# Fitting a helical minibinder to Desti_5033

The site on Desti_5033, a bacterial nucleoid-associated protein, posed a problem of mixed chemistry. Its helices set nonpolar side chains among lysines and glutamines, while a terminal loop offered both hydrophobic residues and polar backbone groups. All structures and binding outcomes below were predicted by computer, and none was measured.

Target sequence: MFGMKDLIQQAQGLQAKLKDIQDDLAQKTVTGSAGGDMVIVEVSGSQEIISIKIEKELIDPNEMEFLQDLIVAATNDALKKSRDLLAEEMAKATGGLKIPGLF

Starting 75-residue binder: SPPRSPQEEIVAEFAARAAEDPEYRALFIQFLQVVLEVIQSLLDLLPPSGPRADRARRKLEEQRDFYRRQIRSLQ

Computed backbone of the complex, before any changes:
């Protein structure tokens, strides 16, 4: 028999799982790349950009737009992977929990 | 006006019992406060932009506002 105290415990359990996910994601990283690894971008699971590595051969004042396009592509690739990691962790945390009026 | 959502019906049942029982009211307020913390954690985890994130944000903000109103009405 589920009472209000059981609902509170379920909600507190979900809150604890979400906090663990947030902490875990902040410590995980993913990388995105473009141009066969000529640009590599590292982002955290919390979607903060950590570093950008650019091959020196891309540094050419006559090819600025090409470099900019590769940076954008590598950054978007890294951010997509970070979002996928979040979605995976969220699915694990919310599976099986039944909180009335939430979701 | 449209009929109550399943959420509104469930909360109305809890609120009706809370009106009759002060100990139940205290527990119900505690429950709503934890739900608000869950909603805030979900909001904090959403990506800053994107059509899926934007839809989820709007829904979570609506839920947050709903539960804030319930807590205010019980106090």
């Amino acid at each position: 028999m589920f009472g209000m105290k059981d609902l509170i415990q379920q909600a507190q359990g979900l809150q604890a799982k979400l906090k663990d996910i947030q902490d875990d994601l902040a410590q995980k990283t993913v990388t995105g790349s473009a141009g066969g690894d000529m640009v590599i971008v590292e982002v955290s699971g919390s979607q903060e950009i950590i570093s950008i590595k650019i091959e020196k051969e891309l540094i050419d004042p006559n090819e600025m737009e090409f470099l900019q396009d590769l940076i954008v592509a590598a950054t978007n690739d890294a951010l997509k992977k970070s979002r996928d990691l979040l979605a995976e962790e969220m699915a694990k945390a919310t599976g099986g929990l039944k909180i009335p009026g939430l979701f | 006006s449209p009929p109550r959502s399943p959420q509104e019906e469930i909360v109305a049942e809890f609120a009706a019992r809370a009106a009759e029982d002060p100990e139940y009211r205290a527990l119900f307020i505690q429950f709503l406060q934890v739900v608000l913390e869950v909603i805030q954690s979900l909001l904090d985890l959403l990506p800053p932009s994107g059509p899926r994130a934007d839809r989820a944000r709007r829904k979570l903000e609506e839920q947050r506002d709903f539960y804030r109103r319930q807590i205010r009405s019980l106090q």

Each round made two changes to the incumbent, the best binder so far, so neither was tested alone. Residues belong to the binder unless identified as the target's.

## Round 1

Leucine in place of Gln7 (helix 1) and arginine in place of Leu45 (helix 2) were predicted to be severely detrimental. No reliable complex emerged. Gln7 had hydrogen-bonded to the target's Gly101 backbone, which a leucine side chain cannot do, and Leu45 had rested against target Gln22 and Leu86.

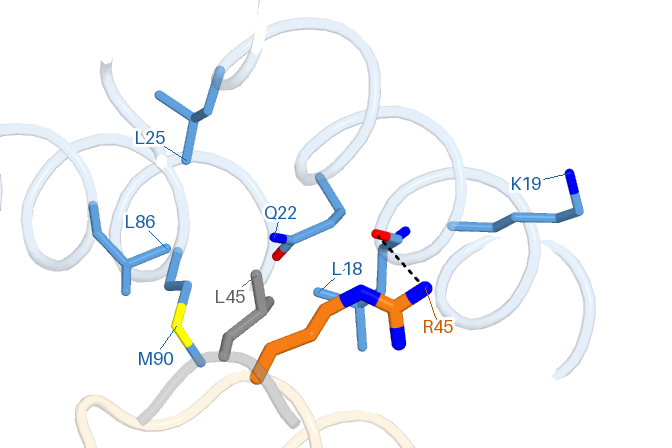
Arginine (orange) in place of Leu45 (gray), with target residues including Gln22 and Leu86 in blue. Here and below, any dashes link polar atoms that lie close in one sampled model; some don't hold up in repeat predictions, and the text doesn't count them.

## Round 2

Lysine in place of Ser41 (helix 2) and arginine in place of Gln63 (helix 3) were neutral for predicted binding and were not kept. Position 41 switched its hydrogen bond from target Gln15 to target Gln22, while Glu37 took over the former partner, perhaps compensating. Position 63 remained peripheral.

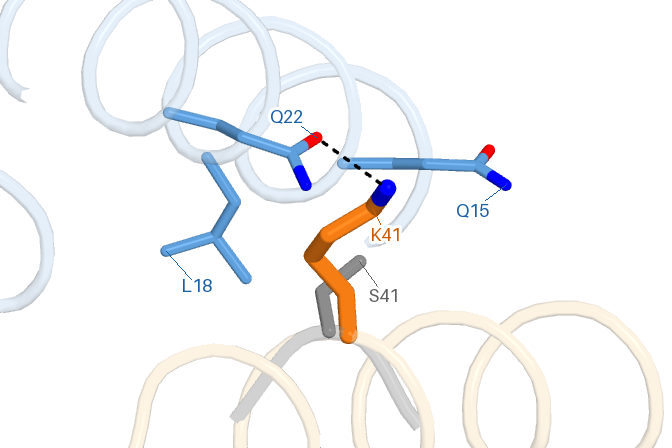
Lysine in place of Ser41, with target Gln15, Leu18 and Gln22.

## Round 3

Against the incumbent, valine in place of Leu27 and leucine in place of Phe31, both in helix 2, lost heavily on predicted binding. Leu27 had touched target Met4, Lys5 and Ile8, while Phe31 had spanned from that helix to target Ile99. Smaller side chains may have underfilled this patch, but no trustworthy pose remained to inspect.

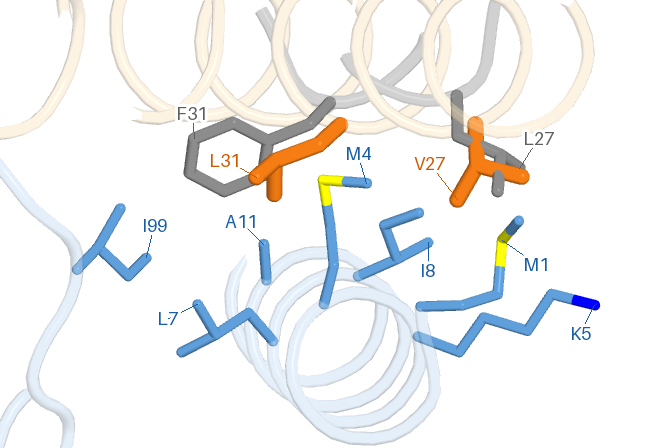
Valine in place of Leu27 and leucine in place of Phe31, with target Met4, Ile8 and Ile99.

## Round 4

With methionine in place of Phe28 (helix 2) and glutamate in place of Gln63, predicted binding declined. Methionine only grazed target Met4, where the ring had packed, and Phe14 lost target Leu7. Position 63 stayed marginal, making weaker packing the likelier cause.

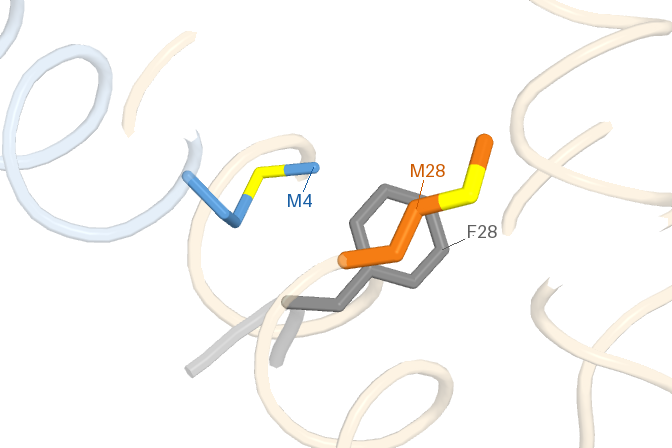
Methionine in place of Phe28, with target Met4.

## Round 5

Aspartate in place of Leu27 and asparagine in place of Tyr67 (helix 3) helped predicted binding, giving a new incumbent. Asp27 gave up target Ile8 but formed a salt bridge with target Lys5, a plausible source of the gain. Asn67 preserved the hydrogen bond to the target's Gly101 backbone, and Gln7 gained one to the target's Phe103 backbone.

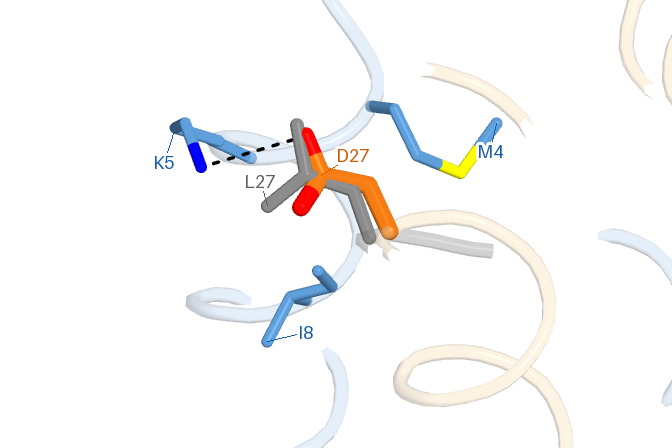
Aspartate in place of Leu27, with target Met4, Lys5 and Ile8.

## Round 6

Tryptophan in place of Tyr24 and isoleucine in place of Val34, both in helix 2, were computed to be inconsequential and were dropped. The larger side chains found no new partners: position 24 still met target Met4, and position 34 target Ala11 and Gln12.

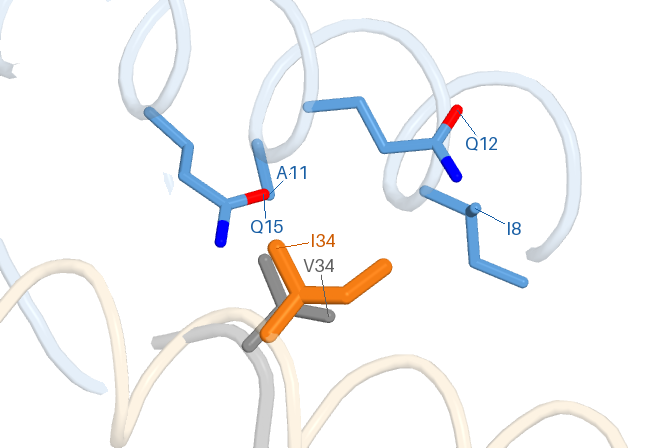
Isoleucine in place of Val34, with target Ala11 and Gln12.

## Round 7

For threonine in place of Val35 (helix 2) and alanine in place of Pro47 (a loop), the predicted verdict was neutral, and the incumbent stayed. Threonine, shaped much like valine, kept contact with target Leu102. Alanine lost proline's contact with target Arg83, apparently at little cost.

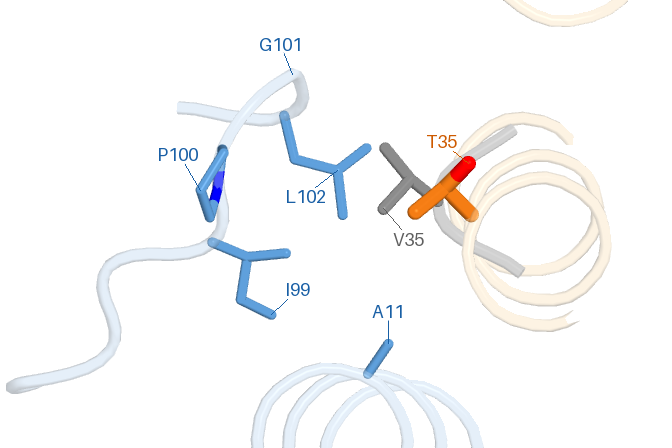
Threonine in place of Val35, with target Ala11 and Leu102.

## Round 8

Leucine in place of Asp27 and tryptophan in place of Val35 lost to the incumbent on modelled binding. Leucine regained target Ile8 but forfeited the salt bridge. Position 35 left target Leu102 for target Ala11 and Leu14, the binder shifted, and Ile10 and Phe14 lost target Pro100. Either lost charge or added bulk could have been responsible.

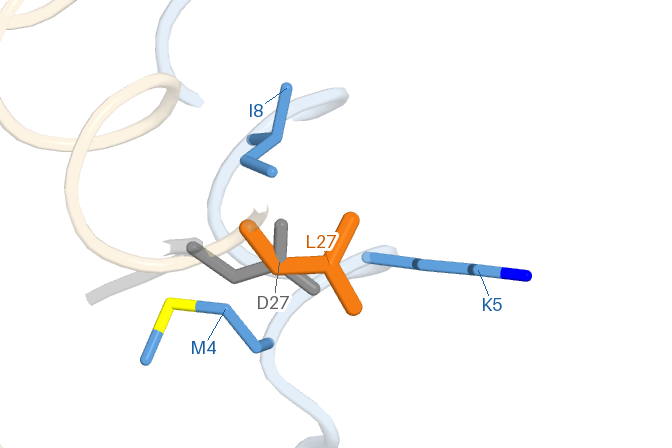
Leucine in place of Asp27, with target Met4, Lys5 and Ile8.

## Round 9

When valine in place of Ile10 (helix 1) and tryptophan in place of Leu45 were introduced, predicted binding held steady, and neither was kept. Valine still touched target Pro100. Tryptophan extended to target Leu18 and Ile21, but Ser41 lost target Gln15 and Leu18, possibly cancelling the benefit.

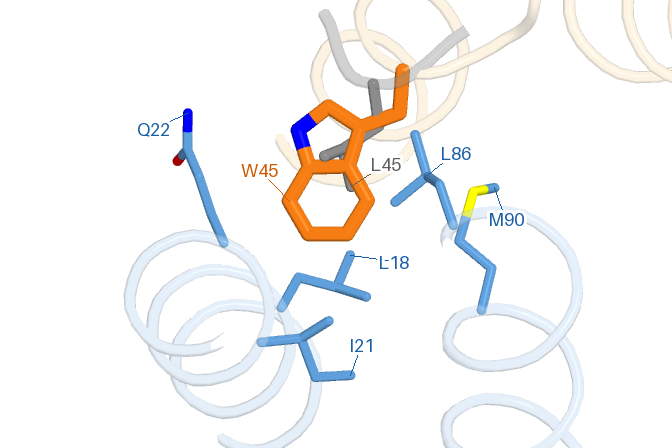
Tryptophan in place of Leu45, with target Leu18, Ile21 and Leu86.

## Round 10

Isoleucine in place of Phe31 and lysine in place of Val38 (helix 2) hurt predicted binding badly, leaving no dependable complex. Val38 had nestled among target Leu14, Gln15 and Leu102, where burying a charge would probably be costly. Removing the broadly packed ring of Phe31 may have compounded the damage.

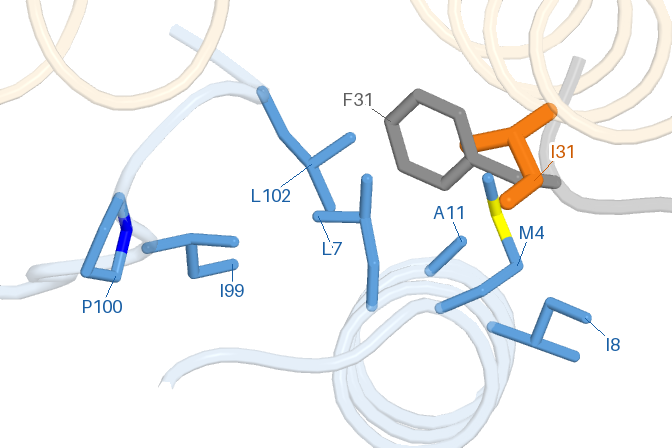
Isoleucine in place of Phe31, with target Leu7, Ile99 and Pro100.

## Round 11

The variant with leucine in place of Phe31 and lysine in place of Leu45 was predicted to bind less well. Leu31 retained target Met4, Leu7 and Ile8 but no longer reached target Ala11, Ile99 or Pro100. Lys45 hydrogen-bonded to the target's Leu18 backbone yet abandoned target Leu86 and Met90. The lost nonpolar packing seemed to outweigh the new bond.

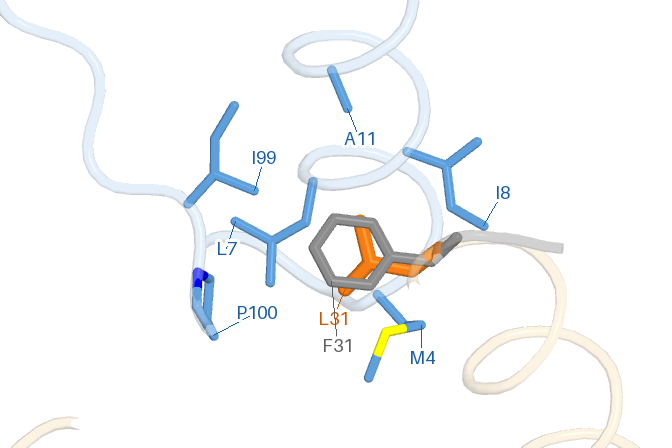
Leucine in place of Phe31, with target Met4, Leu7 and Ile8.

## Round 12

Alanine in place of Phe28 and arginine in place of Gln30 (helix 2) were destabilizing for the modelled complex. Arg30 still lay against target Ile8, but alanine scarcely reached target Met4. Phe14 lost target Leu7, as in round 4, suggesting that the Phe28 ring also supported neighbouring packing.

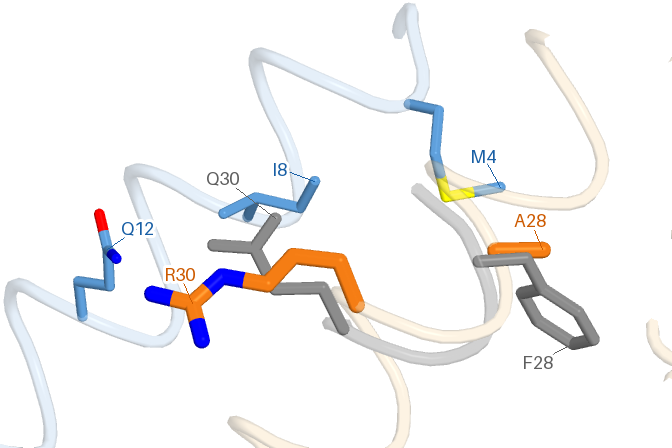
Alanine in place of Phe28 and arginine in place of Gln30, with target Met4, Ile8 and Gln12.

## Round 13

Glutamate in place of Gln30 and methionine in place of Leu42 (helix 2) won on predicted binding and entered the incumbent. Glu30 kept contact with target Ile8. Met42 retained target Leu18 and Met90 and added target Leu102 and Phe103, so its flexible chain may have better linked the target's helices and loop.

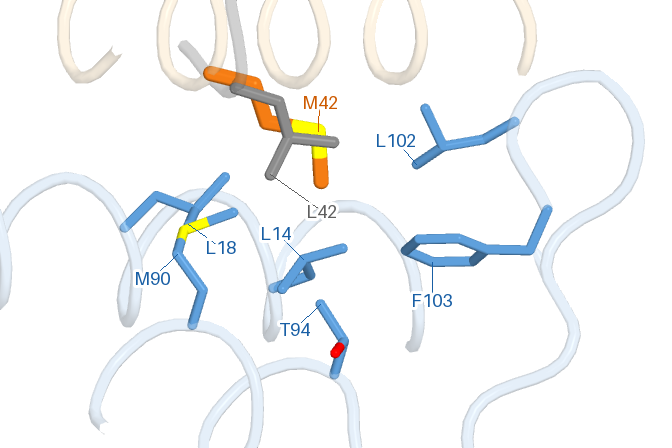
Methionine in place of Leu42, with target Leu18, Met90, Leu102 and Phe103.

## Round 14

With phenylalanine in place of Asp27 and tryptophan in place of Val35, predicted binding fell sharply. Phe27 touched target Met1 and Lys5 without pairing charges, and Trp35 pressed against target Ala11, Leu14 and Ile99. Gln7 and Ile10 lost contacts with the target's loop, echoing round 8 and again leaving charge and bulk confounded.

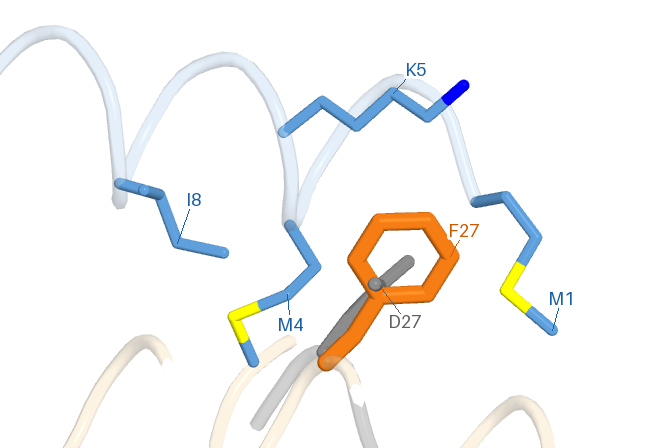
Phenylalanine in place of Asp27, with target Met1, Met4 and Lys5.

## Round 15

Tyrosine in place of Phe31 and threonine in place of Ser41 helped predicted binding, and both were carried forward. Tyrosine preserved the ring's packing and added a hydrogen bond to the target's Pro100 backbone. That bond was the likelier contributor, since Thr41 simply maintained serine's contacts with target Gln15 and Leu18.

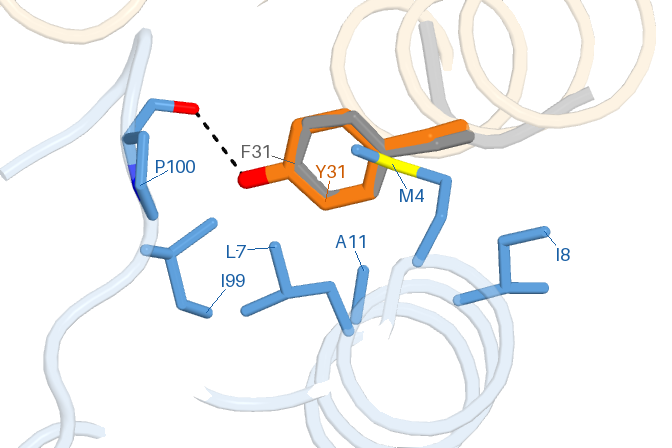
Tyrosine in place of Phe31, with target Leu7, Ile99 and Pro100.

## Round 16

Tyrosine in place of Asp27 and phenylalanine in place of Val38 were predicted to be highly detrimental. The binder could not be placed with confidence. Tyrosine removed the charge paired with target Lys5, and phenylalanine may have crowded the space between target Leu14 and Leu102.

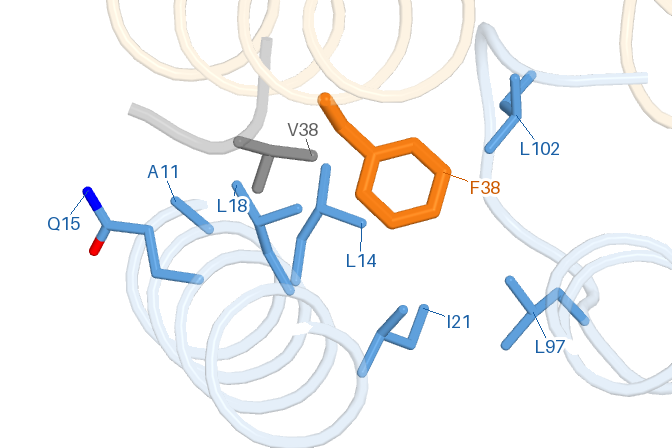
Phenylalanine in place of Val38, with target Leu14, Gln15 and Leu102.

## Round 17

Glutamate in place of both Asp27 and Leu45 was strongly destabilizing for predicted binding. Glu27 preserved the salt bridge, whereas Glu45 hardly met target Gln22 and Leu86. Suspicion therefore fell on position 45, where charges of either sign had now accompanied losses.

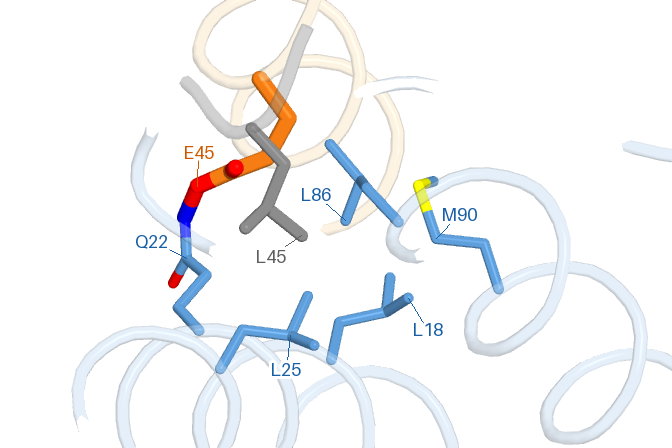
Glutamate in place of Leu45, with target Gln22, Leu86 and Met90.

## Round 18

Tyrosine in place of both Phe28 and Ile39 (helix 2) lost to the incumbent on predicted binding. Tyr28 still touched target Met4, and Tyr39 kept target Leu102 while hydrogen-bonding to the target's Gly101 backbone. However, Val11 and Tyr31 lost packing against target Pro100, suggesting a poorer fit around the loop.

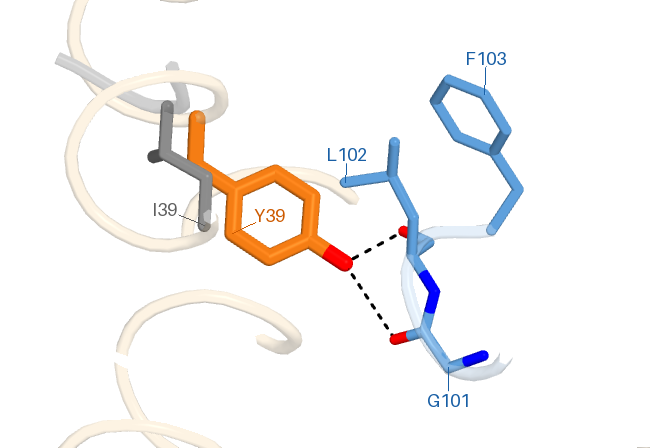
Tyrosine in place of Ile39, with target Gly101, Leu102 and Phe103.

## The final design and its lessons

The best design came from round 15 and was predicted to bind far better than the start. It had acquired Asp27, Glu30, Tyr31, Thr41, Met42 and Asn67.

Final sequence: SPPRSPQEEIVAEFAARAAEDPEYRADFIEYLQVVLEVIQTMLDLLPPSGPRADRARRKLEEQRDFNRRQIRSLQ

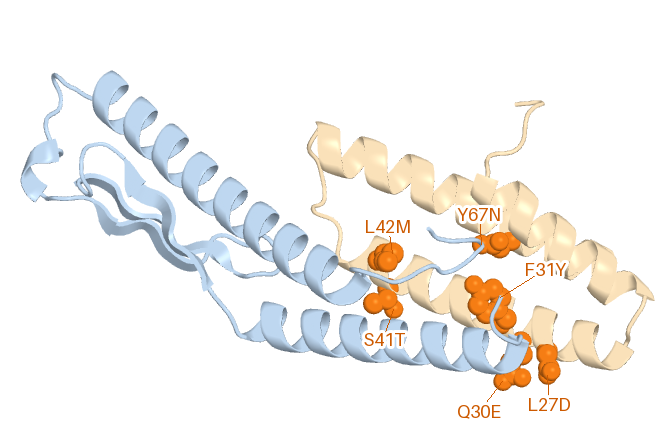
The final complex, with the target pale blue, the binder pale orange and side chains differing from the start as orange spheres.

The predictions favored a largely nonpolar face on helix 2: phenylalanine at 28, an aromatic ring at 31, compact valine at 38, isoleucine at 39, methionine at 42 and a hydrophobic residue at 45. Around it they favored polar groups with definite partners, namely Asp27 beside target Lys5, a small hydroxyl residue at 41 beside target Gln15, and Gln7, Tyr31, Gln63 and Asn67 bonded to the target's loop backbone.

With the caution that changes always came in pairs, the predictions argued against charge at 38 or 45, bulky rings at 35, 38 or 39, removing the rings at 28 or 31, and giving up the acid at 27.